Biochemist: The target is a HEPN domain-containing protein, with this sequence: MIRRSDKEICDLLVKSRQRLSAAHLLCKEGLYEDAVNRAYYAMYLSALALLRRKGIQVKTHAGLIAAIGSAYVQTGELAPEHGRALNLAEELREEVEYTICRTISREEAASVIVKAHDFALAAEHIIAGTAH

The starting minibinder is: DRRRERVIDLSLEAAEAYSRIRVGEIRGRDSSAARAELASAISELRRLAADDPEITRRLSDPERAAAQLAVIFGWVVFR

Folding the sequences together gives this model.
């Protein structure tokens, strides 16, 4: 029997992967700003799954990033580079939104996408709770 | 330069294929096609990195390589 909270966490992980697929397609089409946006939201959804696993509720992007830092990075459960990747992706998304002349290179978009991929995998591993 | 662009493309294709594998595992569904796509992308990446033994070793197992794509991407793109 799967608990209701386990279903919600699995749904978040699947939605995270769907955003990664969207980021990939946008990047292939040369829509790099949109690709970065989708890659960030993939990380956001995986981060929500992690916070939901510990019963932590957040209302803002800044709150989510801070909670990942305190609940997962500082505990050693999540490697520091994933916390940095989440923060950098959010900063880049904001920069693109508020700076009309800011553009994203293909290399920048691809870098964010592969980091979001690794973040999603790290979240999945933690949630699986498997000590093998 | 052309090699670098090819590496970027293959890394993104590997990431996408692996995402489909992960969704299939979460949903309890067959992922044979996605696994073949991942293996193909990693095999080509390995061929492009044949002059670097450390990168070639990291690319020997497709699923293990998929777990390290950001590291592999950084090593190949920024060297």
């Amino acid at each position: 029997m799967i608990r209701r909270s386990d279903k919600e966490i699995c749904d978040l992980l699947v939605k995270s992967r769907q955003r990664l697929s969207a980021a990939h397609l946008l990047c292939k089409e040369g829509l790099y700003e949109d690709a970065v946006n989708r890659a960030y939201y993939a990380m956001y959804l995986s981060a929500l799954a992690l916070l939901r696993r510990k019963g932590i509720q957040v209302k803002t992007h800044a709150g989510l990033i801070a909670a990942i830092g305190s609940a997962y990075v500082q505990t050693g459960e999540l490697a520091p580079e994933h916390g940095r990747a989440l923060n950098l992706a959010e900063e880049l998304r904001e920069e693109v939104e508020y700076t009309i002349c800011r553009t994203i290179s293909r290399e920048e978009a691809a870098s964010v996408i592969v980091k979001a991929h690794d973040f999603a995998l790290a979240a999945e591993h933690i949630i699986a709770g498997t000590a093998h | 330069d052309r090699r670098r662009e090819r590496v970027i493309d293959l890394s993104l294709e590997a990431a996408e294929a692996y995402s489909r594998i992960r969704v299939g595992e979460i949903r309890g569904r067959d992922s044979s096609a996605a696994r073949a796509e991942l293996a193909s992308a990693i095999s080509e990446l390995r061929r492009l990195a044949a002059d670097d033994p450390e990168i070639t070793r990291r690319l020997s197992d497709p699923e293990r390589a998929a777990a390290q794509l950001a590291v592999i991407f950084g090593w190949v793109v920024f060297r």

Structural biologist: All structures and binding outcomes here are predictions, with no measurements behind them.

Biochemist: What does the first round's binder mutation, Leu12 to Asn, do?

Structural biologist: Predicted affinity is far lower. Leu12, on helix 1, rests against target Ala110 and Ile113, while the variant has no reliable placement. A polar amide probably suits that hydrophobic patch poorly.

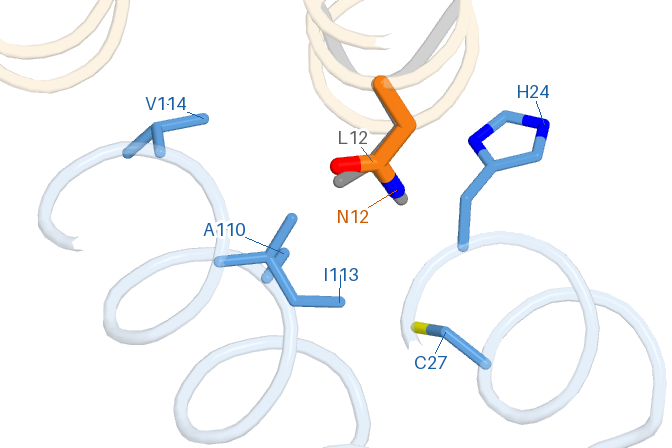
Leu12 to Asn on the earlier pose near target Ala110 and Ile113, with the old side chain gray, the new orange and target residues blue. Only one of the repeated predictions is pictured each time, with dashes for its possible hydrogen bonds; the description keeps to bonds found in a majority of the models.

Biochemist: And Ala15 to Ile?

Structural biologist: It is predicted to bind far more tightly and becomes the current lead. Alanine reaches only target His117; isoleucine adds Ile113 and Val114, apparently filling hydrophobic space beside helix 1.

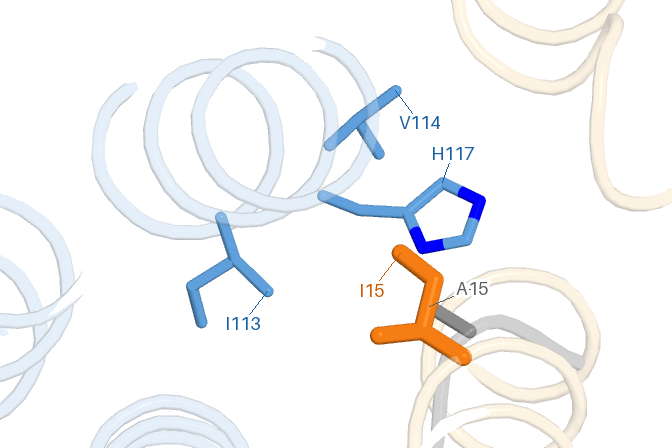
Ala15 to Ile, with target Ile113, Val114 and His117.

Biochemist: Leu12 to Lys with Phe73 to Met?

Structural biologist: A much poorer predicted binder. Leu12 and helix 4's Phe73 leave the patch around target Ala110, and the binder relocates toward target Ala62 and Ile65. Burying a charge may be costly, though either mutation could be responsible.

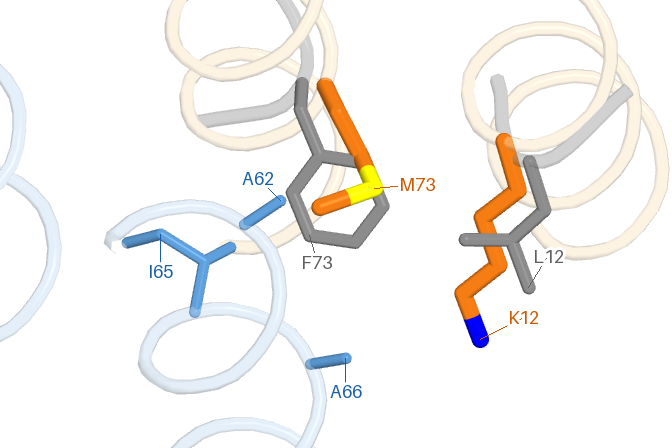
Leu12 to Lys and Phe73 to Met in the new pose, with target Ala62, Ile65 and Ala66.

Biochemist: Arg4 to Lys, Tyr18 to His and Trp75 to Gln?

Structural biologist: Predicted affinity is higher, and all three carry forward. His18 retains tyrosine's contacts with target His117 and Leu121 and adds a hydrogen bond to His117. Lys4 engages target Glu107 more fully, while position 75 has no lasting contact. The hydrogen bond plausibly helps, but its effect isn't isolated.

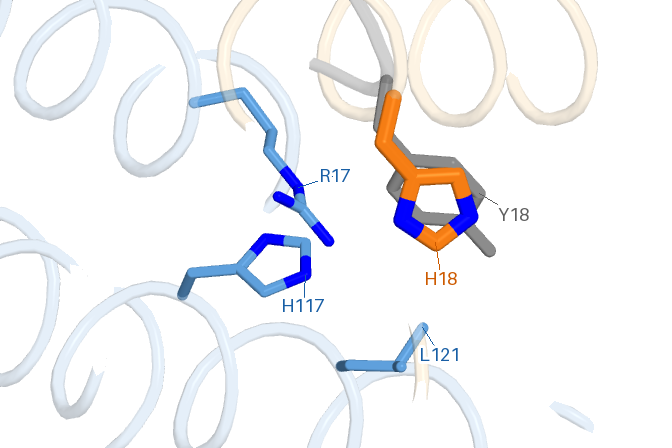
Tyr18 to His, with target Arg17, His117 and Leu121.

Biochemist: Glu13 to Lys, His18 to Gln and Ala67 to Asp?

Structural biologist: This is predicted to bind more weakly than the current lead. Gln18 keeps the packing but loses the hydrogen bond to target His117. Lys13 finds no steady partner, and Asp67 brings a like charge near target Asp118, another possible cost.

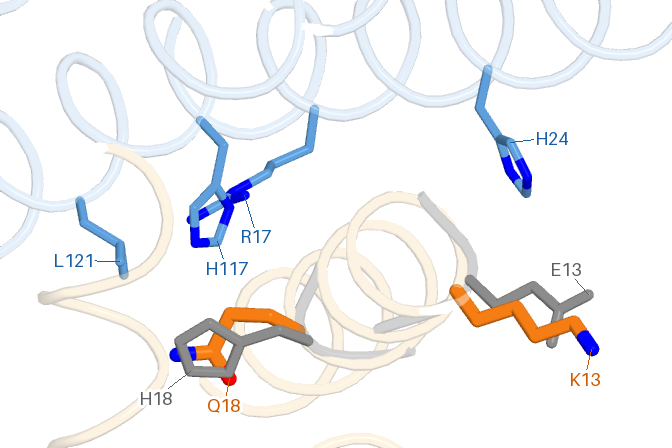
His18 to Gln and Glu13 to Lys, with target His24, His117 and Leu121.

Biochemist: What about Glu5 to Arg, Ser19 to Asp and Arg22 to Glu?

Structural biologist: Predicted affinity is about the same, so the current lead stays. The pose changes, however. Asp19 forms a salt bridge with target Arg17 in place of serine's hydrogen bond, and position 22 trades its bridge to target Glu124 for target His24 and His117.

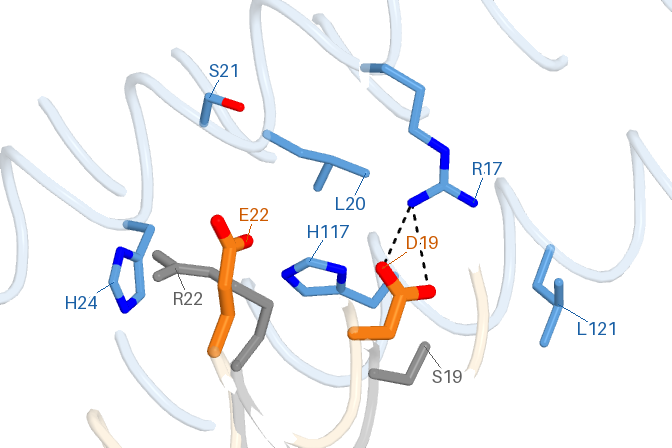
Ser19 to Asp and Arg22 to Glu in the new pose, with target Arg17, His24 and His117.

Biochemist: Glu5 to Ile, Leu12 to Arg and Ala67 to Asn?

Structural biologist: Predicted affinity is much lower. The binder shifts, and position 12 leaves target His24, Cys27 and Ile113 for His125. That fits a patch unsuited to charge, although the other mutations may contribute.

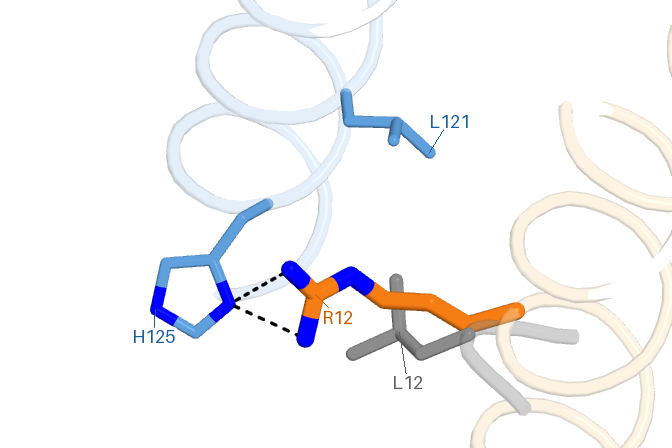
Leu12 to Arg in the new pose, with target Leu121 and His125.

Biochemist: Glu5 to Met, Leu12 to Met and Phe73 to Arg?

Structural biologist: This is a far poorer predicted binder. Met5 meets target Arg106, and Met12 still occupies the hydrophobic patch. But where Phe73 covers target Ala110, Ser111 and Val114, arginine only grazes the latter two, and other helix 4 contacts disappear. Losing the ring is a likely contributor.

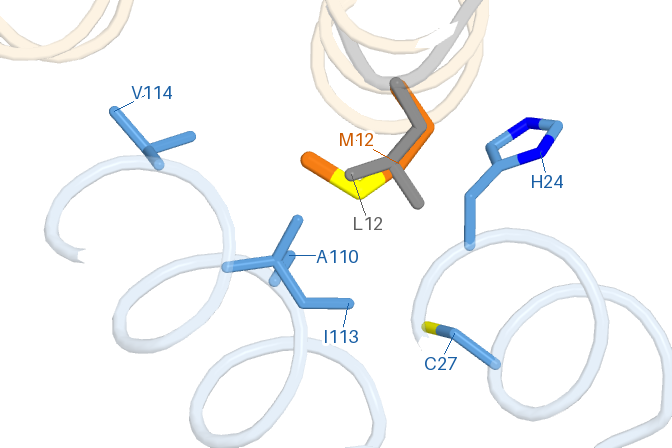
Leu12 to Met, with target His24, Ala110 and Ile113.

Biochemist: Ile8 to Glu, Ser19 to Gly and Ala67 to Val?

Structural biologist: It is predicted to bind far more weakly, with no dependable pose. Ile8 normally lies against target Arg106, Glu107 and Ala110, where glutamate would offer less nonpolar surface. Glycine removes the hydroxyl that bonds to target Arg17 and may loosen helix 1.

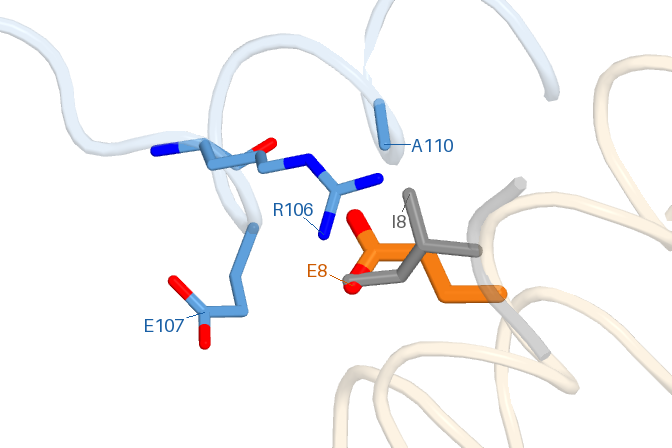
Ile8 to Glu on the earlier pose, with target Arg106, Glu107 and Ala110.

Biochemist: Ile8 to Lys, Asp9 to Leu and Phe78 to Pro?

Structural biologist: Predicted affinity is far lower, and the placement is uncertain. Leucine cannot replace Asp9's salt bridge to target Arg106, and Lys8 might repel that same arginine. Phe78 has no steady contact to lose.

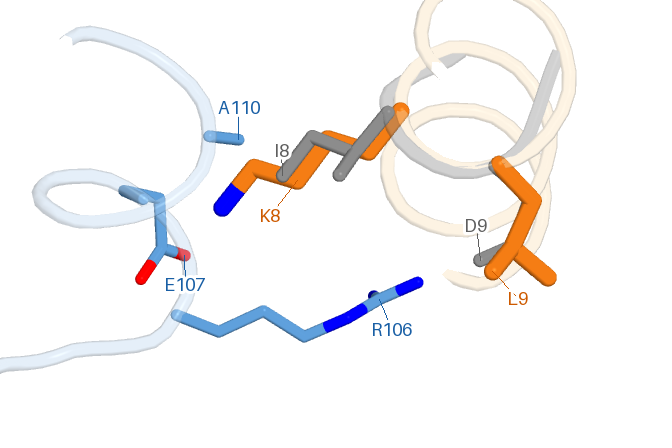
Ile8 to Lys and Asp9 to Leu on the earlier pose, with target Arg106, Glu107 and Ala110.

Biochemist: Phe78 to Met alone?

Structural biologist: Predicted affinity hardly changes, so it isn't kept. This loop position now touches target Glu107 and Ser111, while binder Ile8 loses target Ala110. New contacts need not bring a net gain.

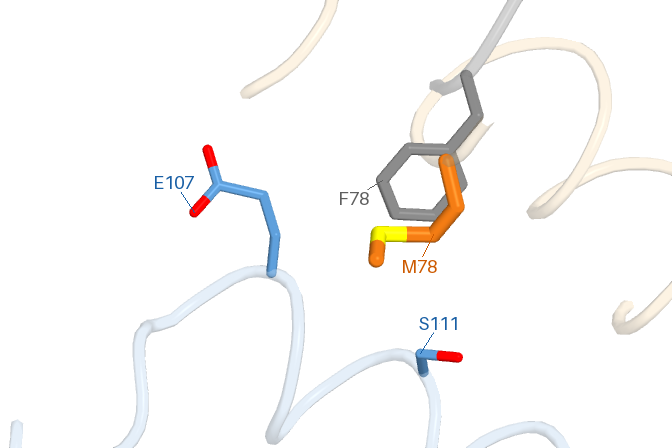
Phe78 to Met, with target Glu107 and Ser111.

Biochemist: Thr56 to Val and Gln68 to Asn?

Structural biologist: A comparable predicted binder, leaving the current lead in place. These positions, on helices 3 and 4, make no lasting target contact before or after.

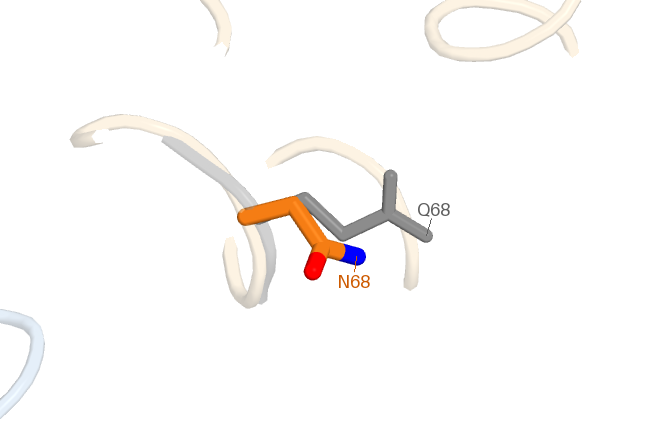
Gln68 to Asn, with no target residue close enough to draw.

Biochemist: Ala49 to Leu and Ala65 to Gly?

Structural biologist: This is predicted to bind more tightly and becomes the current lead. Neither position, on helices 2 and 4, engages the target. Elsewhere, binder Phe78 gains target Ser111 while helix 4 loses contacts with target His117 and Asp118, so the contacts don't explain the gain.

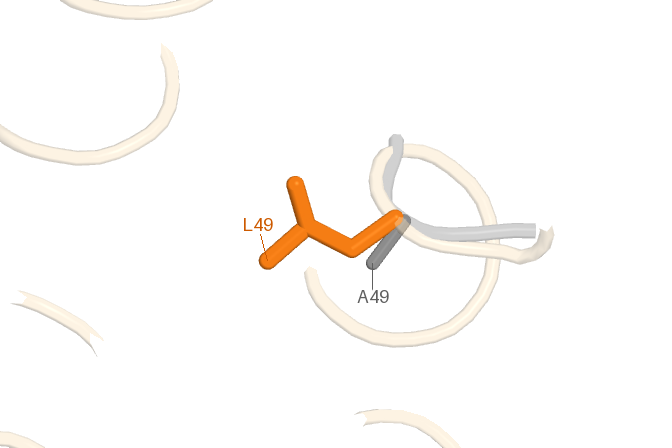
Ala49 to Leu, with no target residue nearby.

Biochemist: Leu12 to Ala, His18 to Tyr and Ala70 to Val?

Structural biologist: A far poorer predicted binder, without a convincing pose. Alanine is probably too short to span target His24, Cys27, Ala110 and Ile113 as leucine does. Tyr18 may also forfeit the hydrogen bond to target His117, and Val70 adds bulk near target Val114.

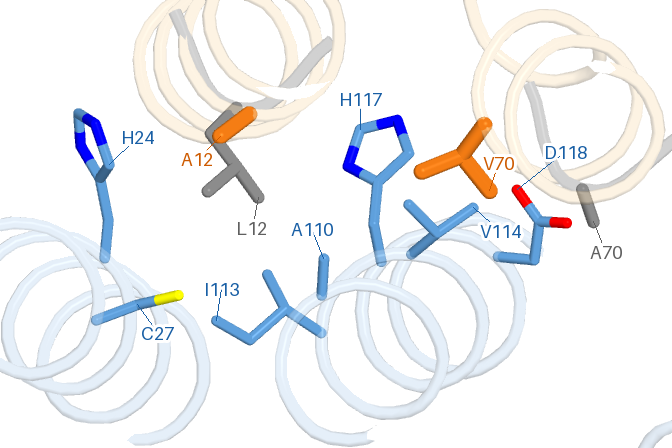
Leu12 to Ala and Ala70 to Val on the earlier pose, with target Ile113, Val114 and Asp118.

Biochemist: Glu13 to Ser, Arg22 to Leu and Arg27 to Val?

Structural biologist: Predicted affinity is similar, and none is retained. Leu22 cannot form arginine's salt bridge to target Glu124 and meets target His24 and His117 in a different pose. Both rounds replacing Arg22 move the binder, suggesting it helps set the orientation.

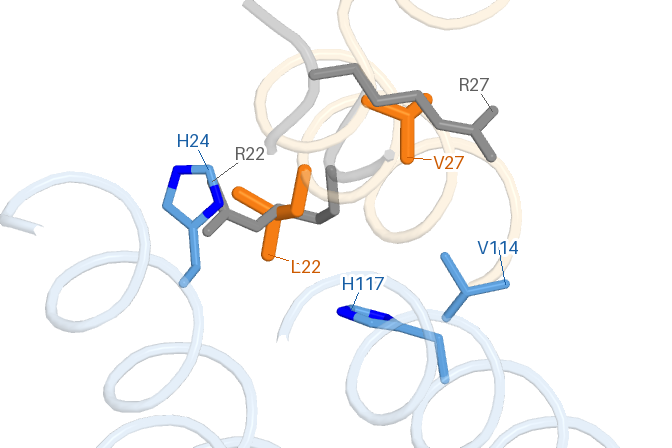
Arg22 to Leu and Arg27 to Val in the new pose, with target His24, Val114 and His117.

Biochemist: Ser19 to Met, Arg27 to His and Ala70 to Val?

Structural biologist: Predicted affinity is much lower. Met19 exchanges serine's hydrogen bond for packing against target Arg17, Leu20 and His117, while His27 meets target Val14 and Val70 meets target Val114 and Asp118. Binder Ile15 and Ile26 lose contacts, so added bulk may be wedging the surfaces apart.

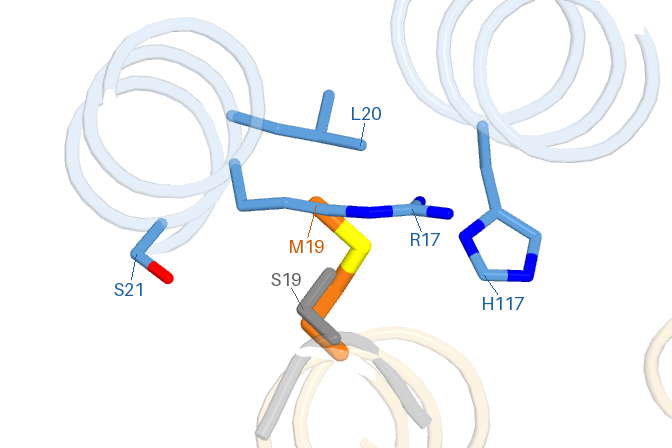
Ser19 to Met, with target Arg17, Leu20 and His117.

Biochemist: Ile15 to Ala with Ala66 to Asn?

Structural biologist: It is predicted to bind far more weakly. Position 15 loses target Leu20, Ile113 and Val114, keeping only His117, which mirrors the earlier gain from isoleucine. Asn66 lacks alanine's light contact and could contribute too.

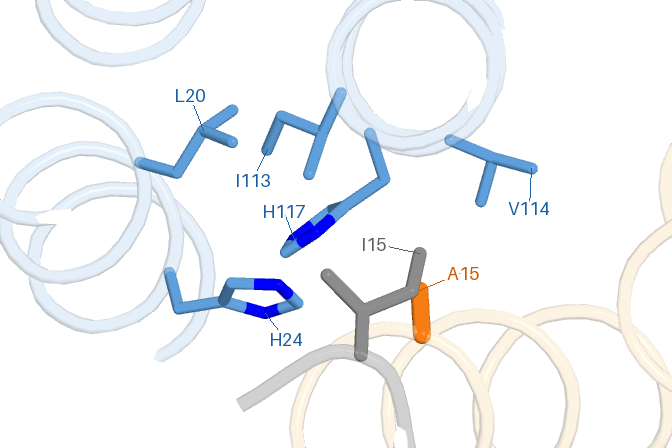
Ile15 to Ala, with target Leu20, Ile113, Val114 and His117.

Biochemist: Ala36 to Arg, Ala41 to Leu and Phe78 to Gly?

Structural biologist: This is a better predicted binder and becomes the current lead. Positions 36 and 41, on helix 2, stay off the interface, and Gly78 gives up target Glu107 and Ser111. Binder Glu13 gains a hydrogen bond to target His24 and a salt bridge to target Lys28, so the benefit may be indirect.

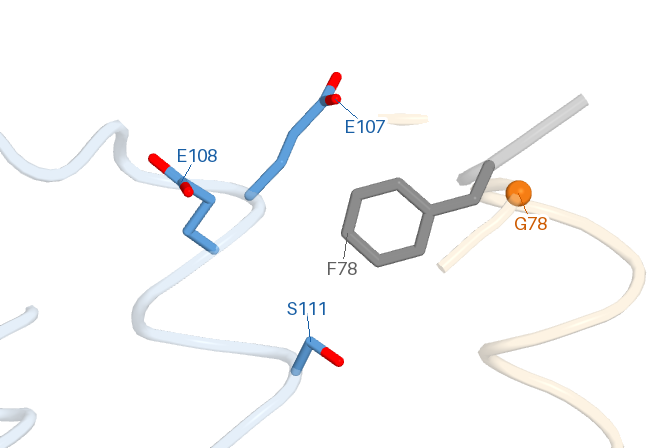
Phe78 to Gly, with target Glu107, Glu108 and Ser111.

Biochemist: Ile15 to Val?

Structural biologist: Predicted affinity is essentially unchanged, and isoleucine stays. Valine loses target Ile113 but holds Leu20, Val114 and His117, so a smaller branched side chain seems sufficient.

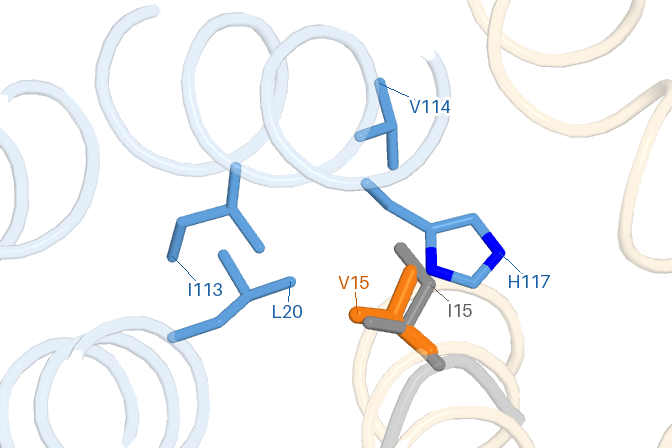
Ile15 to Val, with target Leu20, Ile113, Val114 and His117.

Biochemist: Which design is best overall?

Structural biologist: The current lead, a far better predicted binder than the start. It carries Lys4, Ile15, His18, Arg36, Leu41, Leu49, Gly65, Gln75 and Gly78: DRRKERVIDLSLEAIEAHSRIRVGEIRGRDSSAARRELASLISELRRLLADDPEITRRLSDPERGAAQLAVIFGQVVGR

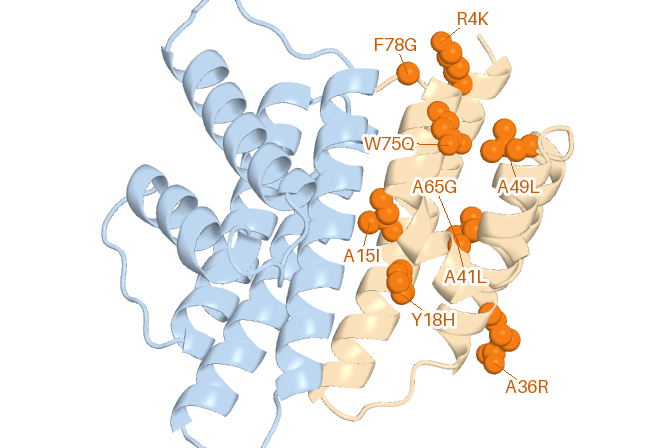
The final complex, with the target pale blue, the binder pale orange and mutated side chains as orange spheres.

Biochemist: So what does this target want?

Structural biologist: The predictions favor hydrophobic coverage of target Ala110, Ile113 and Val114. The clearest evidence is for leucine at binder position 12 and isoleucine or valine at 15. Binder Ile8 and Phe73 appear to extend that surface, though they only change alongside other residues.

Around it, the favored design pairs binder Asp9 with target Arg106, Glu13 with target His24 and Lys28, His18 with target His117, Ser19 with target Arg17, and the apparently replaceable Arg22 with target Glu124.

On the binder, the predictions argue against a polar residue at 12 or alanine at 15. Less certainly, they disfavor charge at 8 or 73, shrinking 12, and adding bulk at 19 and 70.